Researcher: The target is a thioesterase domain-containing protein from Chloroflexota, possibly one domain of a longer protein. Both sequences are numbered from their first residue. The target's sequence is: MSDQDQDESLNNQNDGFDASLQGAPPFAALLGIYEGISADGVGTARMPIREYHLQDRGYVQGGLIVTLADYSYYLAVKSLLSPGQITVTVELKVNFLAGAREGELTATAKVVSGGRRIFVVEGDVSDDKGVIVARGLSTYLVSETRQ
The binder is a 94-residue minibinder, and its starting sequence is: NNELEIIYYNVYDPDDPEEGVRVLKQDKKRAERALAKVSNIKGSEELRKKLEEVIKEYEEMIEKAKKGEVSKEEFIELYKKYAKAIVKAIKLTQ

Co-folded model of the target and the binder:
């Protein structure tokens, strides 16, 4: 591992930092999610609002806002997993606080309580003017994969 | 590395200059909002300075992007600074 090539890879890995979207589920691309930061108990994701996100009254469909939020919660937990660990959502609640019609949505999340097997994550979804569109809390279970 | 190259193409789109400029402007805007949120928090001076540096670097990169002059290496270096600062701001502000 040389300073020219492998040190950069090691720095990304050692910083606990991933923004590549590599391994993201295919629906993230379908929805236009183009950024997913996972680091140090924090998850963020961004999605430009497109016509196909809108319900018949011209607001982003609530289920899509929940999907974006949940992805940010997953990224927050993922940043704390050891190799060979996986996580699944146990409980998720999101309150909608404002409508969203245009611009870009940002979901942010952080782990606020965690042990070996249970993480509690909180976060919000905001528009590009800083208005909080939704706020939520979720619980994740961590387990081992069969290697 | 493949991960770094993926970040470059996912976040900055070199094949669509208008989209690339838009994304850089959104990064800058997010950094500006983060700076505003942390400015009222005691002990945030180092983070504020980092965010100010990141914002200035995005201003310069946006102008390069309008000319088609953004290099992959320059973008990745700036994006790393940006992402680390954003993570710290989120942890600090809840």
């Amino acid at each position: 591992m040389s300073d020219q090539d492998q040190d950069e890879s090691l720095n990304n890995q050692n910083d606990g930092f991933d923004a590549s979207l590599q391994g993201a589920p295919p629906f993230a691309a379908l929805l236009g999610i183009y950024e997913g930061i996972s680091a140090d108990g924090v998850g963020t994701a961004r999605m430009p609002i497109r016509e196909y996100h809108l319900q018949d009254r011209g607001y982003v469909q609530g289920g899509l806002i929940v999907t974006l939020a949940d992805y940010s919660y997953y990224l927050a937990v993922k940043s704390l997993l050891s190799p060979g660990q996986i996580t699944v959502t146990v409980e998720l609640k999101v309150n909608f606080l404002a409508g969203a019609r245009e611009g870009e949505l940002t979901a942010t999340a952080k782990v606020v309580s965690g042990g070996r097997r249970i993480f509690v994550v909180e976060g919000d979804v905001s528009d590009d003017k800083g208005v909080i569109v939704a706020r939520g809390l979720s619980t994740y279970l961590v387990s081992e994969t069969r290697q | 590395n493949n991960e770094l190259e993926i970040i470059y193409y996912n976040v900055y789109d070199p094949d669509d200059p208008e989209e690339g400029v838009r994304v850089l402007k959104q990064d800058k805007k997010r950094a500006e909002r983060a700076l505003a949120k942390v400015s009222n928090i005691k002990g945030s001076e180092e983070l504020r300075k980092k965010l100010e540096e990141v914002i200035k670097e995005y201003e310069e990169m946006i102008e390069k992007a309008k000319k088609g002059e953004v290099s992959k290496e320059e973008f990745i270096e700036l994006y790393k600074k940006y992402a680390k600062a954003i993570v710290k701001a989120i942890k600090l502000t809840q």
What does the site look like, and how far can the answers be trusted?

Modeller: The structures here are computed, and every gain or loss in binding is a prediction, not a measurement. Whether any of these designs really binds is unknown.

The target's site mixes greasy and charged ground. Its strands offer Tyr34, Gly36, Ala39 and Val42 alongside Glu35 and Arg46, and nearby loops add Asp40, Asp128 and Gly130. The binder meets this with a strand near its start and two helices. In the strand, binder Ile6 and Ile7 touch the target's Gln22 and Ala19. In the first helix, binder Arg22, Asp27 and Arg30 form salt bridges with the target's Glu104, Arg46 and Glu35. In the third, binder Val87 and Ile90 cover the target's Val42, while binder Lys91 pairs with Asp40. "The parent sequence" means the best design so far, against which each step is compared.

Researcher: The first step is N10F+S71T, both in binder loops. Asn10 has only slight contact with the target's Leu21 and Tyr34, and Ser71 has none. What happens?

Modeller: The pair is expected to be a stronger binder, so it becomes the parent sequence. Phe10 now lies against the target's Tyr34 and shares a backbone hydrogen bond with it; an aromatic side chain probably suits that neighbor better than a small polar one. Residue 71 still touches nothing. The pose also shifts: binder Glu5 and Ile7 gain backbone hydrogen bonds with Ser38 and Gly36, and Glu5 gains a salt bridge with Lys78, while binder Ala83 leaves Phe17. The two changes come together, so neither can claim the gain alone.

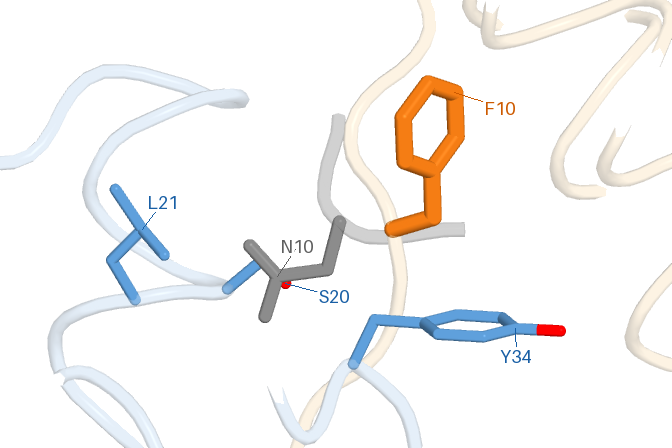
N10F in the binder, with the target's Ser20, Leu21 and Tyr34; the old side chain is gray, the new one orange and the target's residues blue. In every panel, a dashed line is a polar contact in that particular model; the text counts only contacts that most of the models share.

Researcher: Next is V11I+I90T. Val11 is in a loop, lightly touching the target's Gly16, Phe17 and Ser20. Ile90 is in the third helix, against Val42 and Thr108.

Modeller: This is far less likely to bind, by the model, and the parent sequence stays. The prediction no longer places the binder reliably, so there are no new contacts to read. Thr90 is smaller and more polar than Ile90, which probably suits the greasy contact with the target's Val42 less well. The share owed to V11I is unclear.

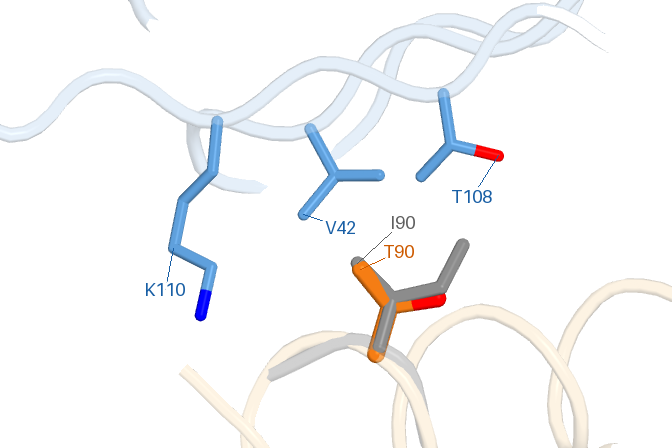
I90T in the binder, laid onto the earlier design's pose, with the target's Val42, Thr108 and Lys110.

Researcher: And I7E+Y9E+R30Q? Ile7 and Tyr9 are in the strand, Arg30 in the first helix.

Modeller: It is computed to be strongly unfavorable and is not kept. In the parent sequence, Ile7 sits against the target's Gly23, Gly36 and Ser38, Tyr9 rests on Ser20, and Arg30 bridges to Glu35 and hydrogen-bonds to Thr44 and Thr108. The variant has no dependable placement. Charged Glu7 is likely a poor replacement for a greasy side chain, and Gln30 cannot keep a salt bridge, but the three effects can't be separated.

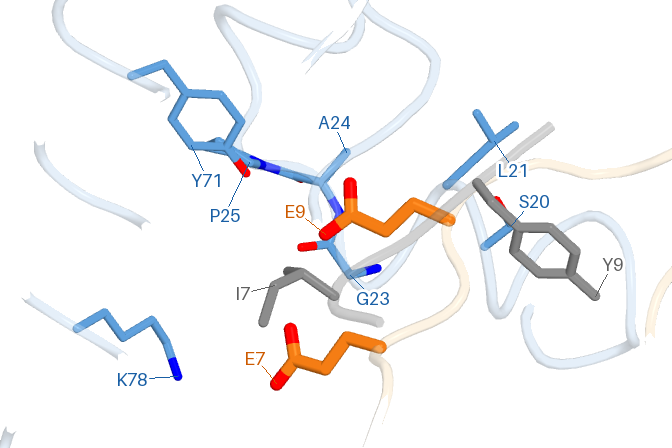
I7E and Y9E in the binder, laid onto the earlier design's pose, with the target's Ser20, Leu21, Gly23, Ala24, Pro25, Tyr71 and Lys78.

Researcher: The next step is V11I+G20Q+R30Q. Gly20 opens the first helix and touches nothing on the target. Does the set help?

Modeller: No, it is expected to be a weaker binder, and the parent sequence stands. Ile11 does gain contact with the target's Gly32 and Tyr34, and Gln20 remains free of the target. Gln30, however, keeps only faint contact with Arg46 and Thr106. The loss of charge at 30, and with it the bridge to Glu35, probably contributes. The pose shifts too: binder Tyr9 reaches Pro25, but Ile7 loses Gly36, Tyr8 loses Tyr34 and Glu19 loses its bridge to Arg50.

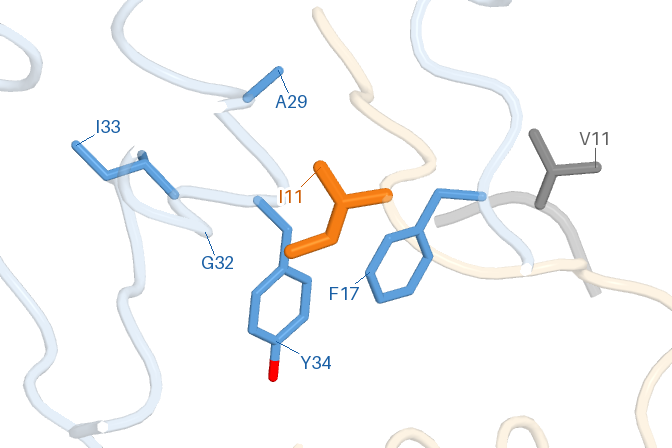
V11I in the binder, with the old binder laid onto the new pose and the target's Phe17, Ala29, Gly32, Ile33 and Tyr34.

Researcher: What about E19R+R33Y, at either end of the first helix? Glu19 bridges to the target's Arg50, and Arg33 hydrogen-bonds to the backbone of Asp128 and rests on Gly130.

Modeller: The double change is far less likely to bind, by the model, and is dropped. Arg19 makes no lasting contact; putting a positive charge where Glu19 faced Arg50 probably hurts. Tyr33 still covers Gly130 but loses the hydrogen bond to Asp128. Nearby, binder Arg22 also lets go of Pro48 and Glu104.

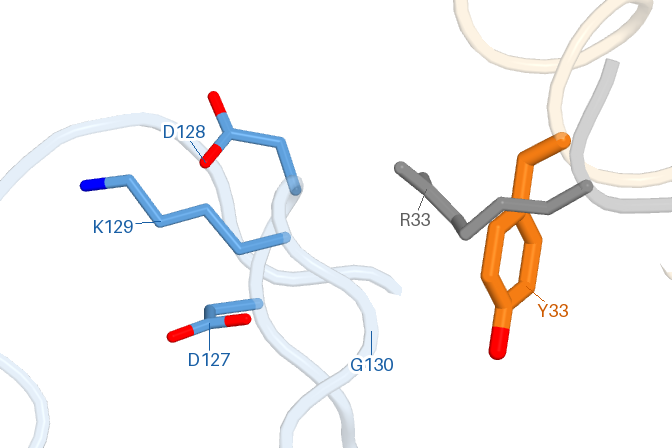
R33Y in the binder, with the target's Asp127, Asp128, Lys129 and Gly130.

Researcher: Then I7M+E19D+K91Y. Ile7 is in the strand, Glu19 in the first helix, and Lys91 near the end of the third, bridged to the target's Asp40 and lying along Val42.

Modeller: This is computed to be strongly unfavorable, so the parent sequence remains. The binder's position is not predicted with any certainty. Tyr91 lacks the positive charge that pairs with Asp40, a likely cost. Met7 stays greasy and Asp19 stays acidic, so what they contribute is harder to judge.

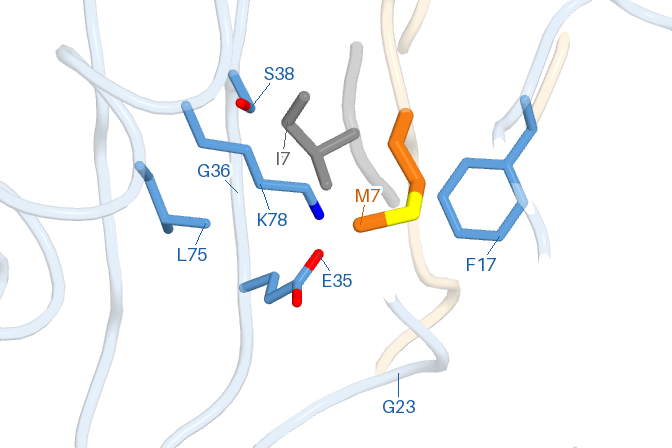
I7M in the binder, with the target's Phe17, Gly23, Glu35, Gly36, Ser38, Leu75 and Lys78.

Researcher: The next pair looks gentle: V11A+D27N. Asp27, in the first helix, bridges to the target's Arg46 but sits near Glu35, a like charge.

Modeller: Gentle or not, it is expected to be a much weaker binder and is set aside. The predicted complex becomes uncertain. Asn27 is nearly the same size as Asp27 but neutral, so losing the bridge to Arg46 probably outweighs any relief near Glu35. Val11 has only light contacts to lose, and its part stays unresolved.

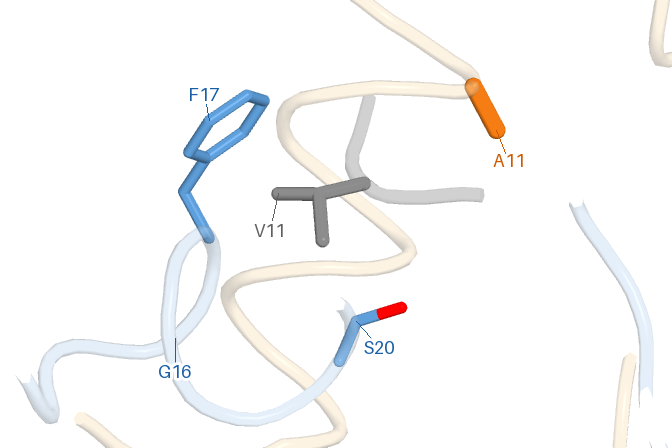
V11A in the binder, laid onto the earlier design's pose, with the target's Gly16, Phe17 and Ser20.

Researcher: Now two aromatics, E3W+I7Y. Glu3 is in the loop before the strand, just grazing the target's Ser38 and Ala39.

Modeller: They are far less likely to bind, by the model, and the parent sequence is unchanged. Trp3 makes many contacts, including Leu21, Ala24, Ala28, Tyr34 and Tyr71, with a hydrogen bond to Tyr71. But Tyr7 moves to Tyr34 and Glu35, losing Ile7's contacts and its backbone hydrogen bond with Gly36. Binder Glu5 loses its links to Ser38 and Lys78 as well. The bulky pair probably displaces the strand, and the added contact does not make up for it.

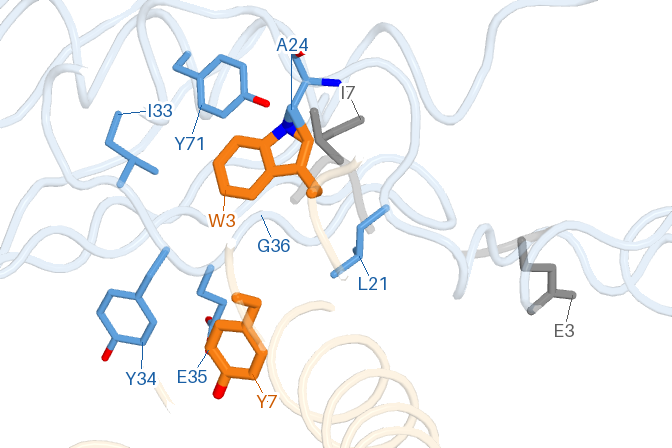
E3W and I7Y in the binder, with the old binder laid onto the new pose and the target's Leu21, Ala24, Ile33, Tyr34, Glu35, Gly36 and Tyr71.

Researcher: Is I7L+Y8W milder? Tyr8 is the next strand residue, touching the target's Ala24, Ile33, Tyr34 and Tyr71 and sharing a backbone hydrogen bond with Gly36.

Modeller: It is computed to be strongly unfavorable and is not carried forward. No trustworthy arrangement emerges. Both replacements stay largely greasy, so lost polarity is not an obvious cause; the larger Trp8 may fit poorly, but the contacts cannot settle it.

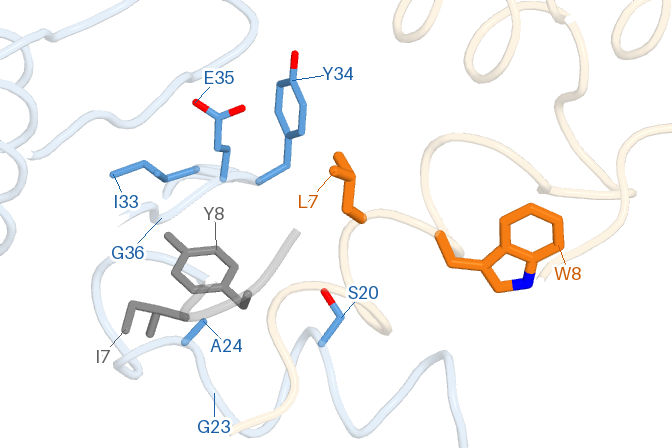
Y8W and I7L in the binder, laid onto the earlier design's pose, with the target's Ser20, Gly23, Ala24, Ile33, Tyr34, Glu35 and Gly36.

Researcher: Next, Y8F+R30T+Q94A, where Gln94 is the binder's final residue, lightly touching the target's Lys110.

Modeller: The triple change is expected to be a much weaker binder, so the parent sequence holds. Phe8 keeps only Leu21 and loses the backbone hydrogen bond with Gly36. Thr30 merely brushes Arg46; being uncharged, it cannot replace the bridge to Glu35, a probable cost. Residue 94 is much as before. Binder Gln26 also loses Asp128, while Ala83 gains Ile37.

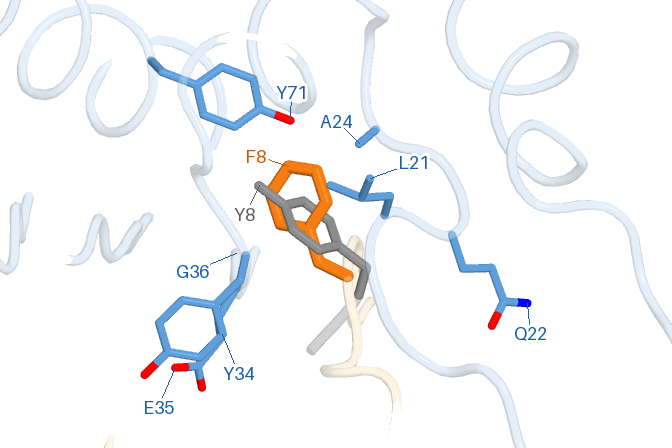
Y8F in the binder, with the target's Leu21, Gln22, Ala24, Tyr34, Glu35, Gly36 and Tyr71.

Researcher: And D27Y+Y82N? Tyr82 is in the third helix, with slight contact to the target's Glu35 and Arg46.

Modeller: That is far less likely to bind, by the model, and is rejected. The binder has no settled position. Tyr27 gives up the negative charge that pairs with Arg46, which probably matters, though Y82N changes a neighbor of the same two target residues.

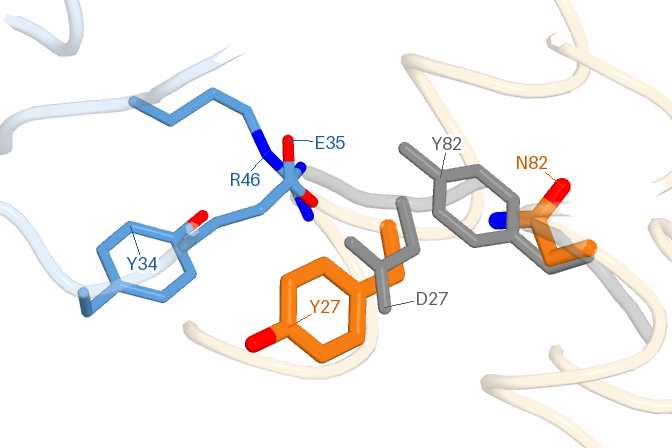
D27Y and Y82N in the binder, laid onto the earlier design's pose, with the target's Tyr34, Glu35 and Arg46.

Researcher: The following step is Y8R+Y9F+R22A. Arg22, in the first helix, bridges to the target's Glu104 and lies on Pro48.

Modeller: It is computed to be unfavorable, and the parent sequence stays. Arg8 hydrogen-bonds to the backbone of Ile33 and touches Phe17, Ala29, Tyr34 and Glu35, but the backbone link to Gly36 is gone. Phe9 lies on Phe17 and gains a backbone hydrogen bond with Tyr34. Ala22 reaches nothing, being too small and uncharged to replace Arg22, a likely part of the loss. Binder Glu19 also drops Arg50.

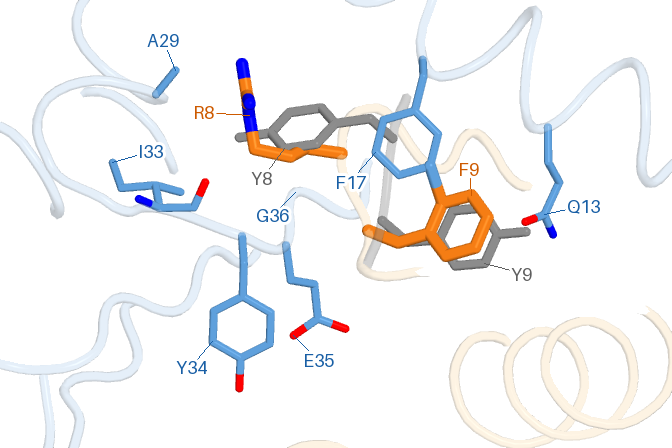
Y8R and Y9F in the binder, with the old binder laid onto the new pose and the target's Gln13, Phe17, Ala29, Ile33, Tyr34, Glu35 and Gly36.

Researcher: Does Y8Q+R22N+K91D do any better?

Modeller: No, it is less likely to bind than the parent sequence, by the model. Gln8 keeps only Leu21, without the backbone link to Gly36, and Asn22 touches nothing. Asp91 finds a new partner in Lys110 but gives up Asp40, as expected when the charge is reversed. Binder Glu19 loses Arg50 too. The lost charge pairs probably outweigh the new one.

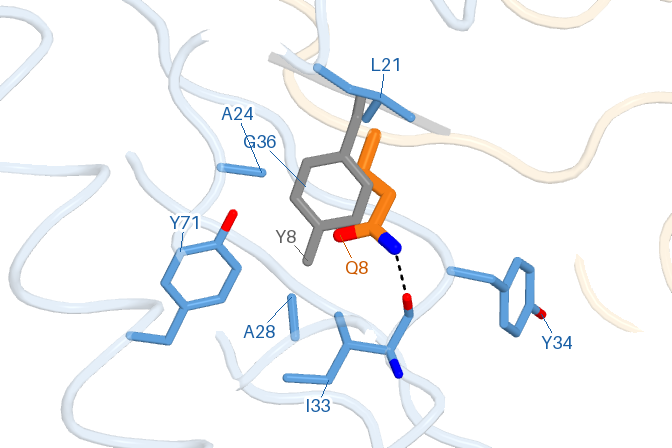
Y8Q in the binder, with the target's Leu21, Ala24, Ala28, Ile33, Tyr34, Gly36 and Tyr71.

Researcher: I7L returns, now as I7L+R33T. Is that tolerated?

Modeller: It is expected to be a much weaker binder and goes no further. The binder cannot be placed with assurance. Thr33 is shorter than Arg33 and uncharged, so it probably cannot keep the contacts with Asp128 and Gly130. Leu7 is as greasy as Ile7, and its own effect remains open.

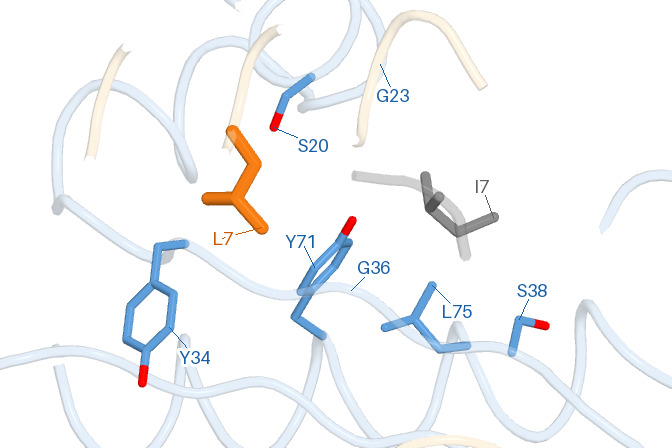
I7L in the binder, laid onto the earlier design's pose, with the target's Ser20, Gly23, Tyr34, Gly36, Ser38, Tyr71 and Leu75.

Researcher: D27N is back as well, in D27N+Y79H. Tyr79, in the third helix, covers the target's Glu35 and hydrogen-bonds to it.

Modeller: This pair is computed to be strongly unfavorable, leaving the parent sequence in place. Its placement is unreliable. The missing charge at 27 is again a plausible cause, but His79 also alters the contact with Glu35, so the blame is shared.

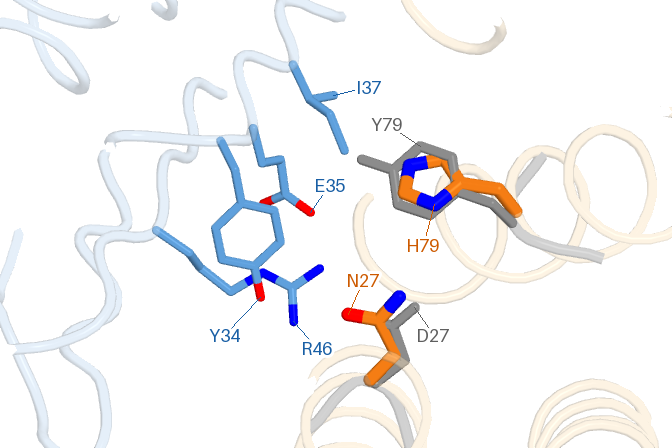
Y79H and D27N in the binder, laid onto the earlier design's pose, with the target's Tyr34, Glu35, Ile37 and Arg46.

Researcher: What of F10I+Q26S+D27S? Gln26, in the first helix, touches the target's Glu104 and hydrogen-bonds to Asp128.

Modeller: The set is far less likely to bind, by the model, and is not adopted. The predicted pose falls apart. Ile10 has no aromatic ring to set against Tyr34, and Ser26 and Ser27 are shorter than what they replace, with Ser27 also uncharged. These probably add up, in proportions unknown.

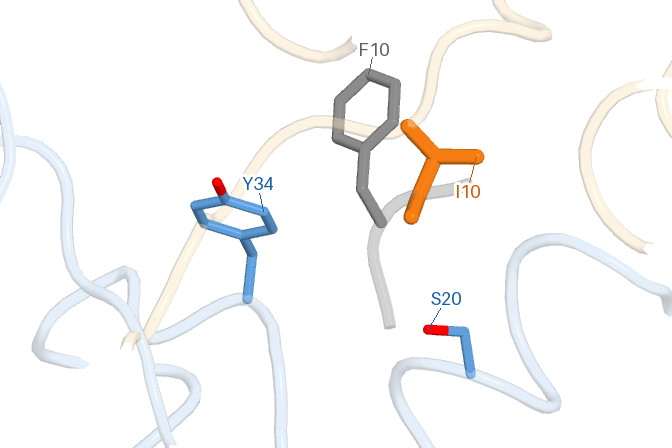
F10I in the binder, laid onto the earlier design's pose, with the target's Ser20 and Tyr34.

Researcher: Now L4I+E5H+Y8N, all at or just before the strand. Leu4 grazes the target's Ile37, Ser38 and Ala39; Glu5 has a backbone hydrogen bond with Ser38 and a salt bridge to Lys78.

Modeller: This one is expected to be a stronger binder, and it becomes the new parent sequence. Ile4 settles against Phe17 and Ala39. His5 gives up the bridge to Lys78 but keeps the backbone link to Ser38. Asn8 has fewer contacts than Tyr8, yet it keeps the backbone hydrogen bond with Gly36 and adds one from its side chain to the backbone of Ile33. A small polar residue probably suits that spot while leaving the strand in place. The three changes are not separated.

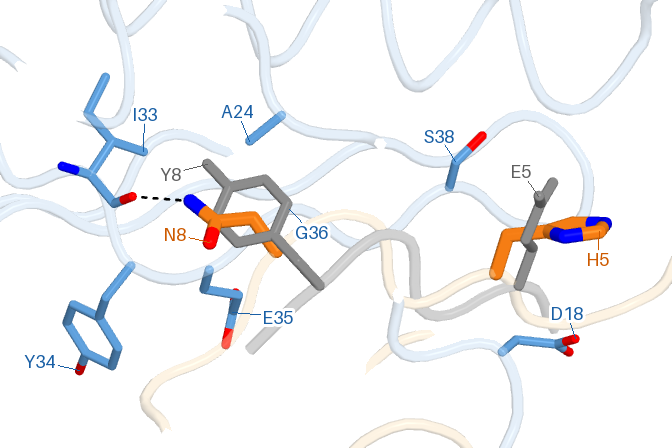
Y8N and E5H in the binder, with the target's Asp18, Ala24, Ile33, Tyr34, Glu35, Gly36 and Ser38.

Researcher: On that new background comes V11I+M61L. Val11 now lightly touches the target's Asn11, and Met61, in the second helix, touches nothing.

Modeller: It is computed to be unfavorable, so the parent sequence is kept. Ile11 only skims Met1, and Leu61 is as far from the target as Met61. These contacts do not explain the loss.

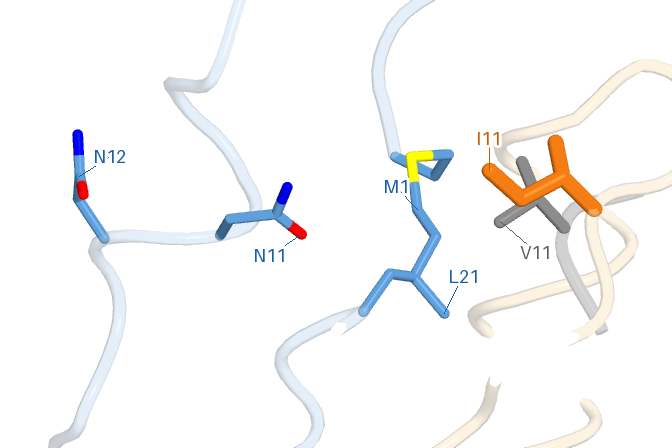
V11I in the binder, with the target's Met1, Asn11, Asn12 and Leu21.

Researcher: Which design stands at the end?

Modeller: The one from L4I+E5H+Y8N, which also carries N10F+S71T. It is predicted to be a far stronger binder than the starting design, and its modelled interface is confident. Its sequence is: NNEIHIINYFVYDPDDPEEGVRVLKQDKKRAERALAKVSNIKGSEELRKKLEEVIKEYEEMIEKAKKGEVTKEEFIELYKKYAKAIVKAIKLTQ

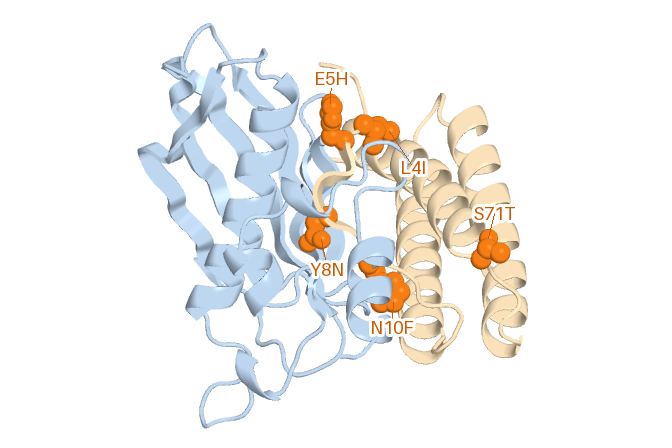
The whole final complex, with the target pale blue, the binder pale orange and the side chains that differ from the start as orange spheres.

Researcher: So what does this target want from a binder?

Modeller: The predictions favor a strand that stays paired with the target's Tyr34, Gly36 and Ser38. At binder position 7 they favor Ile: Glu, Met, Tyr and Leu all appear in much weaker designs, though always with other changes. At 8, Asn appears in a gain and keeps the link to Gly36; Phe, Arg and Gln lose it, and Trp gives no reliable pose. At 10, Phe against Tyr34 looks better than Asn or Ile.

The first helix needs its charges matched: Glu19 to Arg50, Arg22 to Glu104, Asp27 to Arg46 and Arg30 to Glu35. Every step that alters one of these is predicted to be worse, though none tests one alone. Arg33 is best kept for the Asp128 to Gly130 loop. In the third helix, the model favors greasy Ile90 near Val42, Tyr79 at Glu35 and positive Lys91 at Asp40.

What to avoid is neutralizing or reversing those charges, or trading the strand's position for bulk, as E3W+I7Y seems to do. Val11 is best left alone, since both Ile and Ala appear only in weaker designs, for reasons the contacts leave unclear. Not every charge pair is essential: the bridge from Glu5 to Lys78 disappears in a step that is still predicted to improve binding.